Client: The target is Oxidation resistance protein 1 from Agaricomycetes: MTSPVLTVEIADQIRPYLPALARLPKSWSLLYSLDQHGISLSTLYTRCQSHPGGALLAIKDSGDAVFGVWVGEGVHPSKGSYYGGGESFLWRMQGGKVKVYRWAGKNDYVALCEPDYLGFGGGDGHYGLYLDDTLLDGSSARCPTFGNEPLCSRGPRKGENVSFECVGLEIWGMGP

My starting minibinder is: MEGREISAVVAPSDDDPNEYEFIIRETRPGTTTIYWLTKEEFVKDELFSPIRDFLLKRYDEAKR

Backbone model:
């Protein structure tokens, strides 16, 4: 039995924040999930690259926080250089409502998707959102790119970079 | 269809706040999709016929 990360309620709240062209399709397709496709960053890249356009990532952590990122250029190996444009954003659910952190205009450190991790947002020595190659361990910090706060559940530690355990991951493409 | 899971809500349309849409997440073997459907699209789509009466009732309740 699978448990949805991106529920219909969350999807409906996020959709208005997408760029105009990304809002045109009447359906979204699940490109990758931990529950359905196995724990593999290489599988994640393969499945995401088979679908054109932007990608919406949704993560649920062990503290039941739900958060993620929209990347208008999709998820693909970055080959050592940040990519992504100003329509990208980080997001999290807070009290049943979506909170969106749009590009702040301070740098271009949007997405860095490497063979052994996924990173989104940067500029202060930490990623706004990070998952390692197991896709099970990650972190979130405030970053200049998006002006965000840590997205994930807070633990007992008080640092600027908060670690989380991923219990669910879904990546969605726009259209069939 | 075995292994099919459906969850859905009725919510106001982003494009016309006087209209409601069905937002449906459907999982089948190998495929998971989220749809935004008008009432007309929903009633015409045989894919959703098993849940049609249930969701139409929710649609009517949402309109009050």
């Amino acid at each position: 039995m699978t448990s949805p990360v991106l529920t219909v309620e969350i999807a409906d709240q996020i959709r208005p924040y997408l760029p105009a062209l990304a809002r045109l399709p009447k359906s979204w397709s699940l490109l990758y999930s931990l529950d359905q496709h196995g724990i593999s960053l290489s599988t994640l890249y393969t499945r995401c690259q088979s679908h054109p356009g932007g990608a919406l990532l949704a993560i649920k952590d062990s503290g039941d926080a739900v958060f993620g990122v929209w990347v208008g250029e999709g998820v693909h190996p970055s080959k050592g250089s940040y990519y992504g444009g100003g329509e990208s954003f980080l997001w999290r659910m807070q009290g049943g409502k979506v909170k969106v952190y749009r590009w702040a205009g301070k740098n271009d450190y949007v997405a860095l998707c490497e063979p052994d991790y996924l990173g989104f947002g940067g500029g202060d020595g930490h990623y706004g959102l990070y998952l390692d190659d197991t896709l099970l361990d990650g972190s979130s910090a405030r970053c200049p790119t998006f002006g965000n706060e840590p997205l994930c559940s807070r633990g007992p530690r008080k640092g600027e970079n908060v670690s989380f355990e991923c219990v669910g991951l879904e990546i969605w493409g726009m259209g069939p | 269809m075995e292994g099919r899971e459906i969850s859905a809500v009725v919510a106001p349309s982003d494009d016309d706040p006087n209209e409601y849409e069905f937002i449906i997440r459907e999982t089948r073997p190998g495929t998971t999709t989220i749809y935004w459907l008008t009432k007309e699209e929903f009633v015409k789509d045989e894919l959703f016929s098993p849940i049609r009466d249930f969701l139409l009732k929710r649609y009517d309740e949402a309109k009050r």

Consultant: Every structure here, and every gain, loss or lack of change in binding, is a computational estimate rather than a measurement.

Client: Binder D14 lies in a loop against target P16, near the similarly charged target D12. Binder I24, in strand 2, only grazes target V8. If the binder carried D14N+I24F, would binding get stronger?

Consultant: No, it is predicted to weaken instead. N14 keeps the P16 contact without the charge repulsion, F24 still only grazes V8, and binder I34 gains contact with target L6. Those contacts don't explain the loss, and this variant alone can't separate the changes.

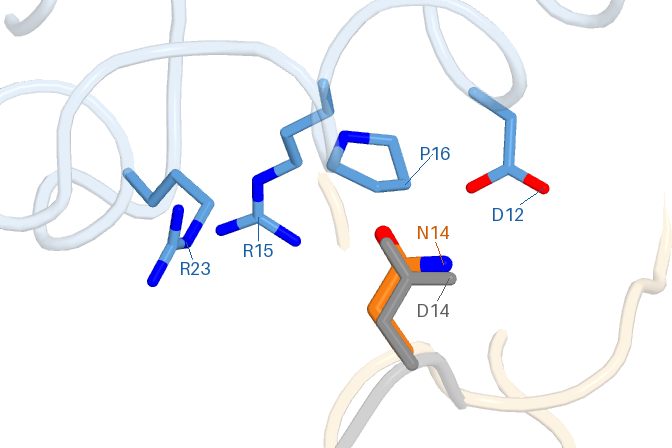
D14N beside target D12, R15, P16 and R23, with the old side chain gray, the new one orange and target residues blue. The close-ups each come from a single predicted structure, whose polar contacts are dashed; the discussion ignores those that don't recur across predictions.

Client: Binder S7, in strand 1, just brushes target V8. Before I put S7T on the order sheet, does it hurt binding?

Consultant: No, it's predicted to be essentially neutral. T7 is equally peripheral, so its extra methyl group probably has little to press against.

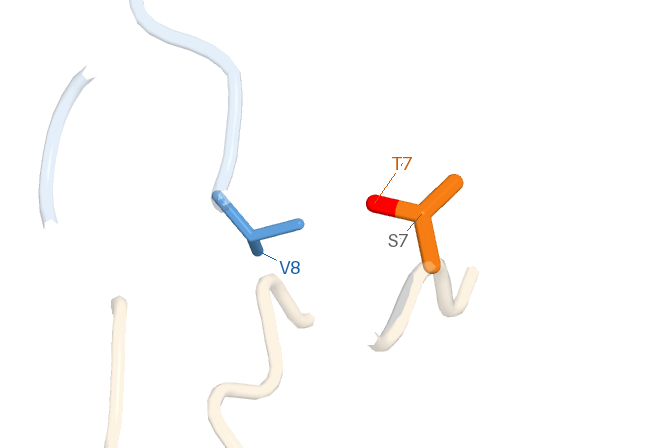
S7T beside target V8.

Client: Binder E41, in helix 1, forms a salt bridge with target K26. What happens with E41D?

Consultant: Predicted binding stays level. The shorter D41 loses the bridge, while binder D15 picks one up with K26. That may compensate, or this pairing may simply contribute little.

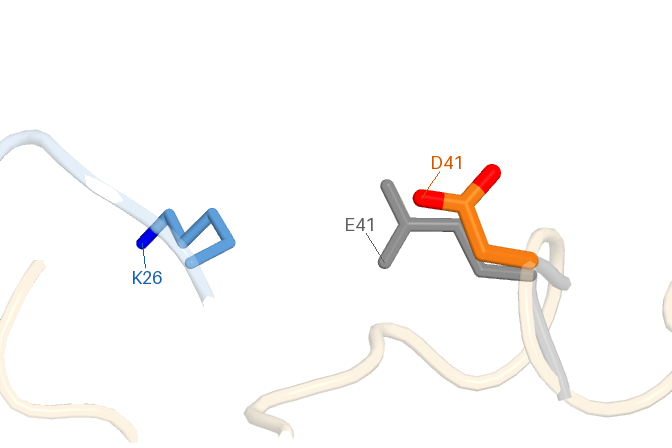
E41D beside target K26.

Client: Binder K63, in helix 2, has no lasting contact with the target. Would K63R strengthen binding?

Consultant: No, modelled binding stays about the same. R63 keeps the positive charge and likewise sits away from the interface.

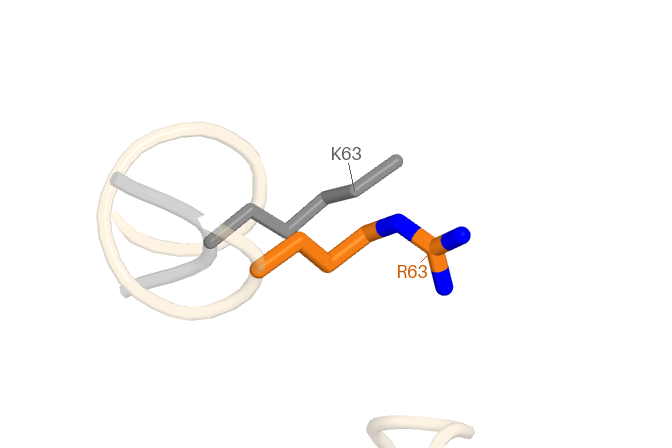
K63R, with no target residue near enough to draw.

Client: Binder E5, in strand 1, makes glancing contact with target T2. Would E5L hurt?

Consultant: No, the computed effect is essentially neutral. L5 holds no steady contact with the target. A hydrophobic side chain presumably gains nothing here because it finds no surface to bury against.

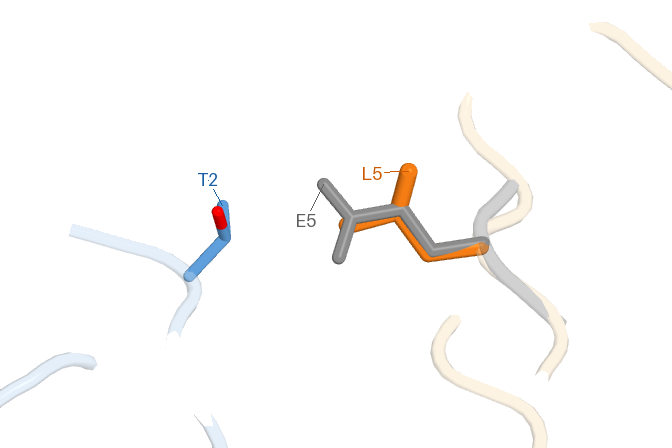
E5L beside target T2.

Client: Binder I24 skims target V8, and binder T33, in strand 3, skims target S27, W28 and W172. What happens with I24D+T33V?

Consultant: Predicted binding deteriorates sharply. D24 and V33 remain marginal contacts, with V33 skimming target S29 in place of S27. Binder V9 loses target E9, and binder D15 pairs with target K26. Strand side chains alternate faces, so position 24 may point into the binder's core, where a charge would be costly. That is an inference, and T33V could share the blame.

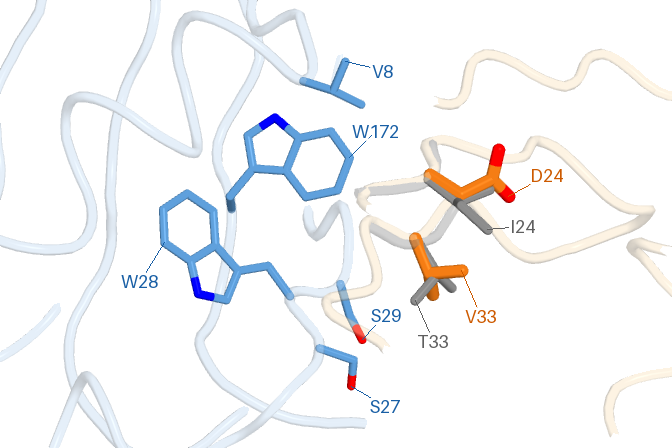
I24D+T33V beside target V8, S27, W28, S29 and W172.

Client: Binder I34, in strand 3, rests against target A11 and W172 and makes a backbone hydrogen bond with target W28. Would I34T make binding stronger?

Consultant: No, it is predicted to become much weaker. T34 keeps the backbone bond but loses the packing against A11 and W172. Binder R25 also shifts toward target V8, giving up target P4 and its salt bridge with target E170, and binder V9 loses target E9. A smaller, polar side chain probably covers this hydrophobic patch poorly and unsettles its neighbors.

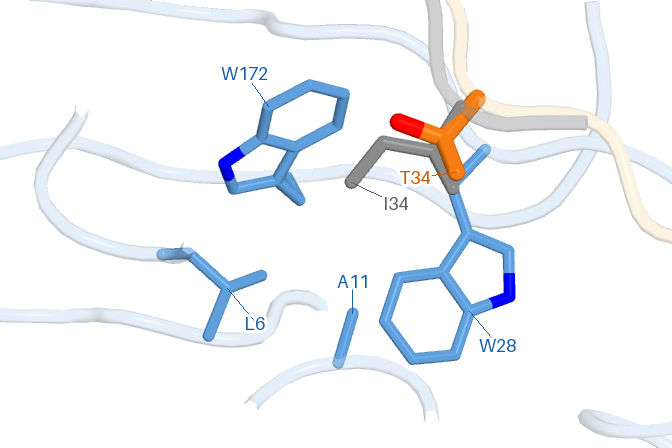
I34T beside target L6, A11, W28 and W172.

Client: Binder V9, in strand 1, leans on target V8 and E9. Binder D14 touches target P16, near target D12. Before I order V9I+D14Q, does it hurt binding?

Consultant: No, it is actually predicted to help, and this variant becomes the baseline. I9 keeps the V8 and E9 contacts with a slightly larger side chain. Q14 still touches P16 and now hydrogen bonds to both the side chain and backbone of D12. Replacing repulsion with hydrogen bonding is a plausible reason, though neither change is isolated.

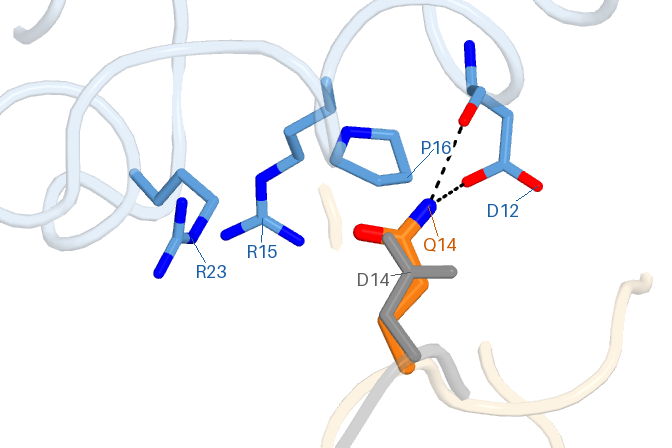
D14Q beside target D12, R15, P16 and R23.

Client: Binder A11, in strand 1, lightly touches target D12. Binder I23, in strand 2, sits against target V8 and D12. What happens with A11H+I23F?

Consultant: Predicted binding falls steeply. The complex can't be modelled reliably, so there are no new contacts to describe. Both changes add rings facing the same target helix, which suggests crowding, but either could be responsible.

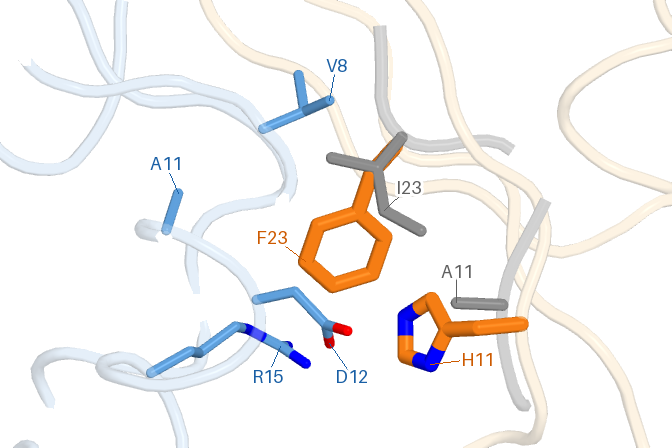
A11H+I23F beside target V8, A11, D12 and R15.

Client: Binder I24 still has only its faint contact with target V8. Would I24F alone strengthen binding?

Consultant: No, modelled binding weakens. F24 touches V8 just as faintly. Binder I34 loses side-chain contact with target W28, which it has in this baseline, and binder D15 pairs with target K26. Every variant so far that replaces I24 fares worse, consistent with isoleucine supporting the binder's own sheet. I24F could therefore account for the earlier D14N+I24F loss.

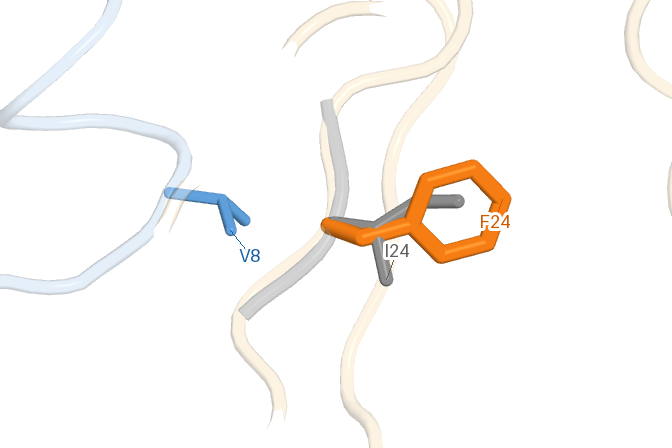
I24F beside target V8.

Client: Binder Y35, in strand 3, lies against target S27. Is Y35F harmful?

Consultant: No, it's essentially neutral in the predictions. F35 keeps the S27 contact, so the hydroxyl appears dispensable.

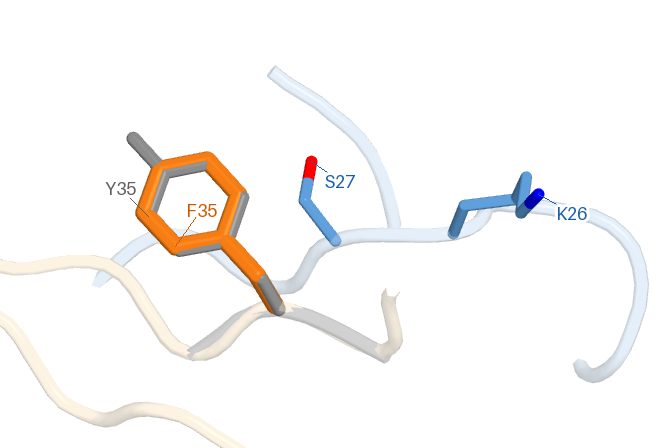
Y35F beside target K26 and S27.

Client: Binder I34 contacts target A11, W28 and W172. Binder W36, also in strand 3, nestles among target A11, R15, K26 and W28, hydrogen bonding to target D12 and, backbone to backbone, to K26. What happens with I34V+W36E?

Consultant: Binding is expected to deteriorate greatly. Both backbone bonds survive, and V34 retains W28 and W172 but loses A11. E36 forms a salt bridge with R15, yet gives up the packing on A11, K26 and W28 and the bond to D12. Binder Q14 also loses its bond to the D12 side chain. The salt bridge apparently can't replace so much buried surface, although the two changes can't be weighed separately.

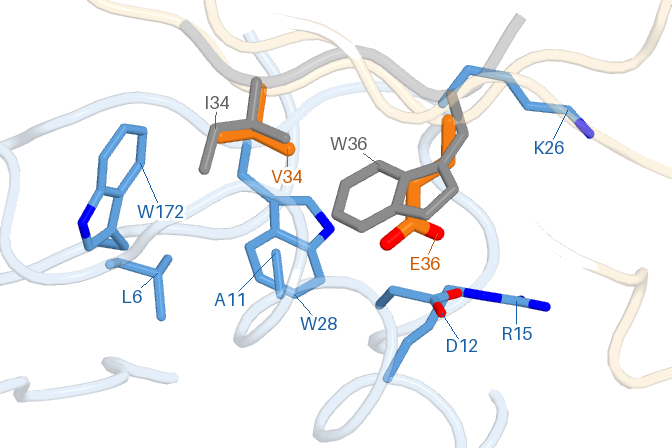
I34V+W36E beside target L6, A11, D12, R15, K26, W28 and W172.

Client: Binder I23 sits against target V8 and D12. If the binder carried I23M, would binding get stronger?

Consultant: No, it is predicted to weaken. M23 keeps both contacts and reaches target A11, while binder I9 gains D12. However, binder Q14 moves to target R23, abandoning its D12 hydrogen bonds and target P16. The longer, unbranched methionine may alter how the binder seats against the helix, costing more than the added contacts return.

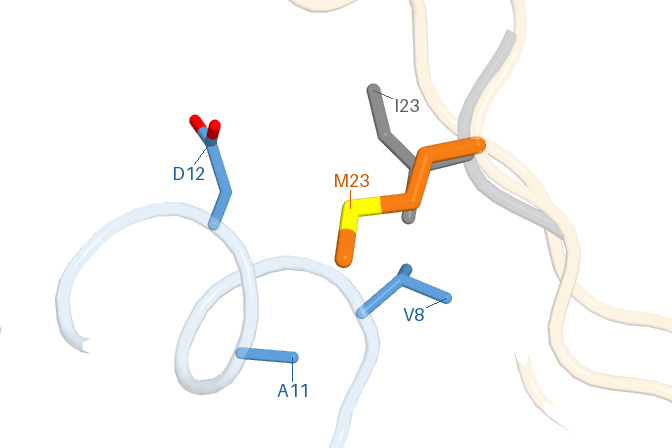
I23M beside target V8, A11 and D12.

Client: Binder A8, in strand 1, just grazes target V8. Before I order A8G, does it hurt binding?

Consultant: No, it actually helps in the predictions, so it joins V9I+D14Q in the baseline. G8 still only grazes V8, and binder I34 loses its side-chain contact with target W28. The contacts don't explain the gain. Glycine might let the strand relax, but that is speculation.

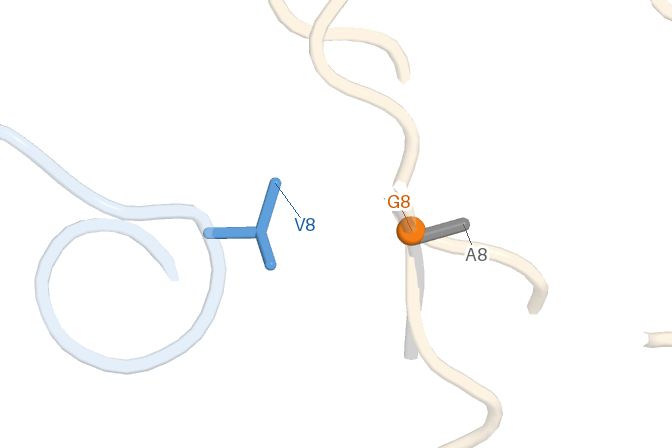
A8G beside target V8.

Client: Binder I23 contacts target V8 and D12, and binder Y35 contacts target S27. What happens with I23V+Y35F?

Consultant: Computed binding stays level, so the baseline stands. V23 and F35 preserve those contacts, and binder Q14 adds one with target R15. Since Y35F alone is neutral, valine seems tolerated at 23. Like isoleucine, it is compact and branched near the backbone, which suits a strand and may be what methionine and phenylalanine lack.

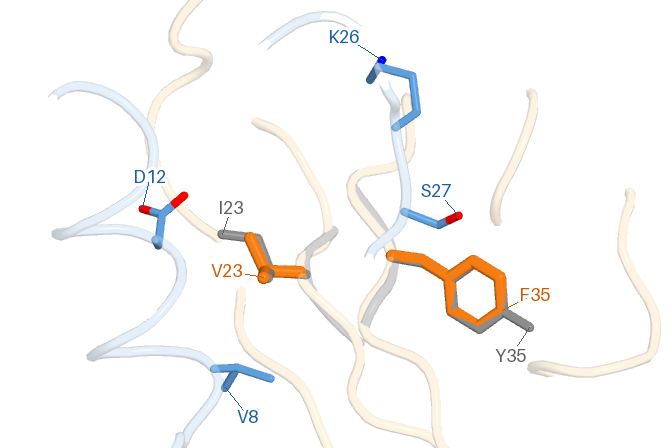
I23V+Y35F beside target V8, D12, K26 and S27.

Client: Binder R25, in strand 2, lies against target P4 and W172, hydrogen bonds to the backbone of target L6 and forms a salt bridge with target E170. Would R25W strengthen binding?

Consultant: No, predicted binding is far weaker. W25 loses all of those and rests on target V8 instead. Binder I9 loses target V8 and E9, and binder T32 loses its hydrogen bond to target Q36, though the backbone of binder G30 gains one to target H37. Arginine likely fits because it combines a long stem for packing with a charged, hydrogen-donating tip, which tryptophan can't mimic.

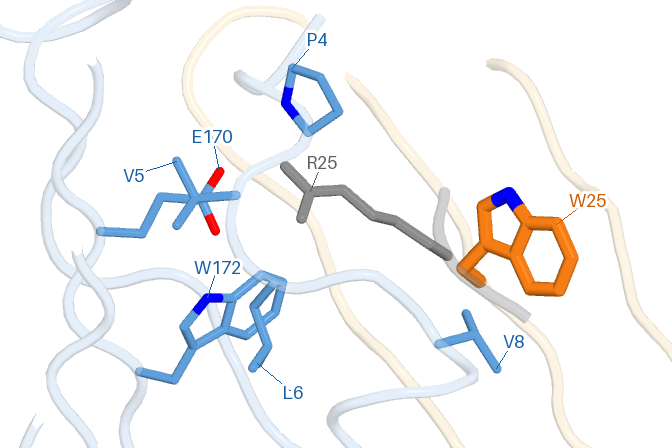
R25W beside target P4, V5, L6, V8, E170 and W172.

Client: Which design is best overall?

Consultant: The one carrying A8G+V9I+D14Q, which is predicted to bind far better than the start, with a confidently modelled interface: MEGREISGIVAPSQDDPNEYEFIIRETRPGTTTIYWLTKEEFVKDELFSPIRDFLLKRYDEAKR

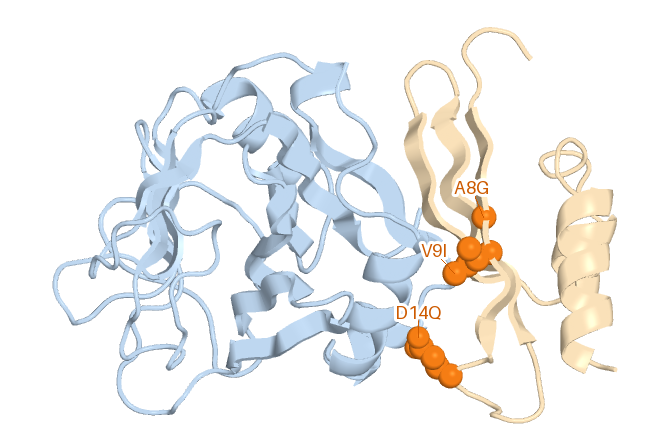
The final complex, with the target pale blue, the binder pale orange and side chains that differ from the start as orange spheres.

Client: So what does this target want from a binder?

Consultant: The predictions favor a binder strand paired with the target's own, through backbone bonds from binder T32, I34 and W36 to target L30, W28 and K26. On that strand, they favor hydrophobic isoleucine at 34 against target W172, and probably tryptophan at 36, packed among target A11, R15 and W28. Binder position 25 suits arginine, reaching target E170 and the L6 backbone.

Along the target helix bearing V8 and D12, they favor isoleucine or valine at binder position 23, and isoleucine at 9 together with neutral, hydrogen-bonding glutamine at 14. Glycine at 8 and isoleucine at 24 are also preferred, perhaps for the binder's own shape. Binder positions 5, 7, 35, 41 and 63 tolerate the changes tried.

The predictions argue against threonine at 34, tryptophan at 25, methionine at 23 and phenylalanine at 24. With less certainty, because they come from paired changes, they also disfavor acids at 24 or 36 and bulky rings at 11 and 23.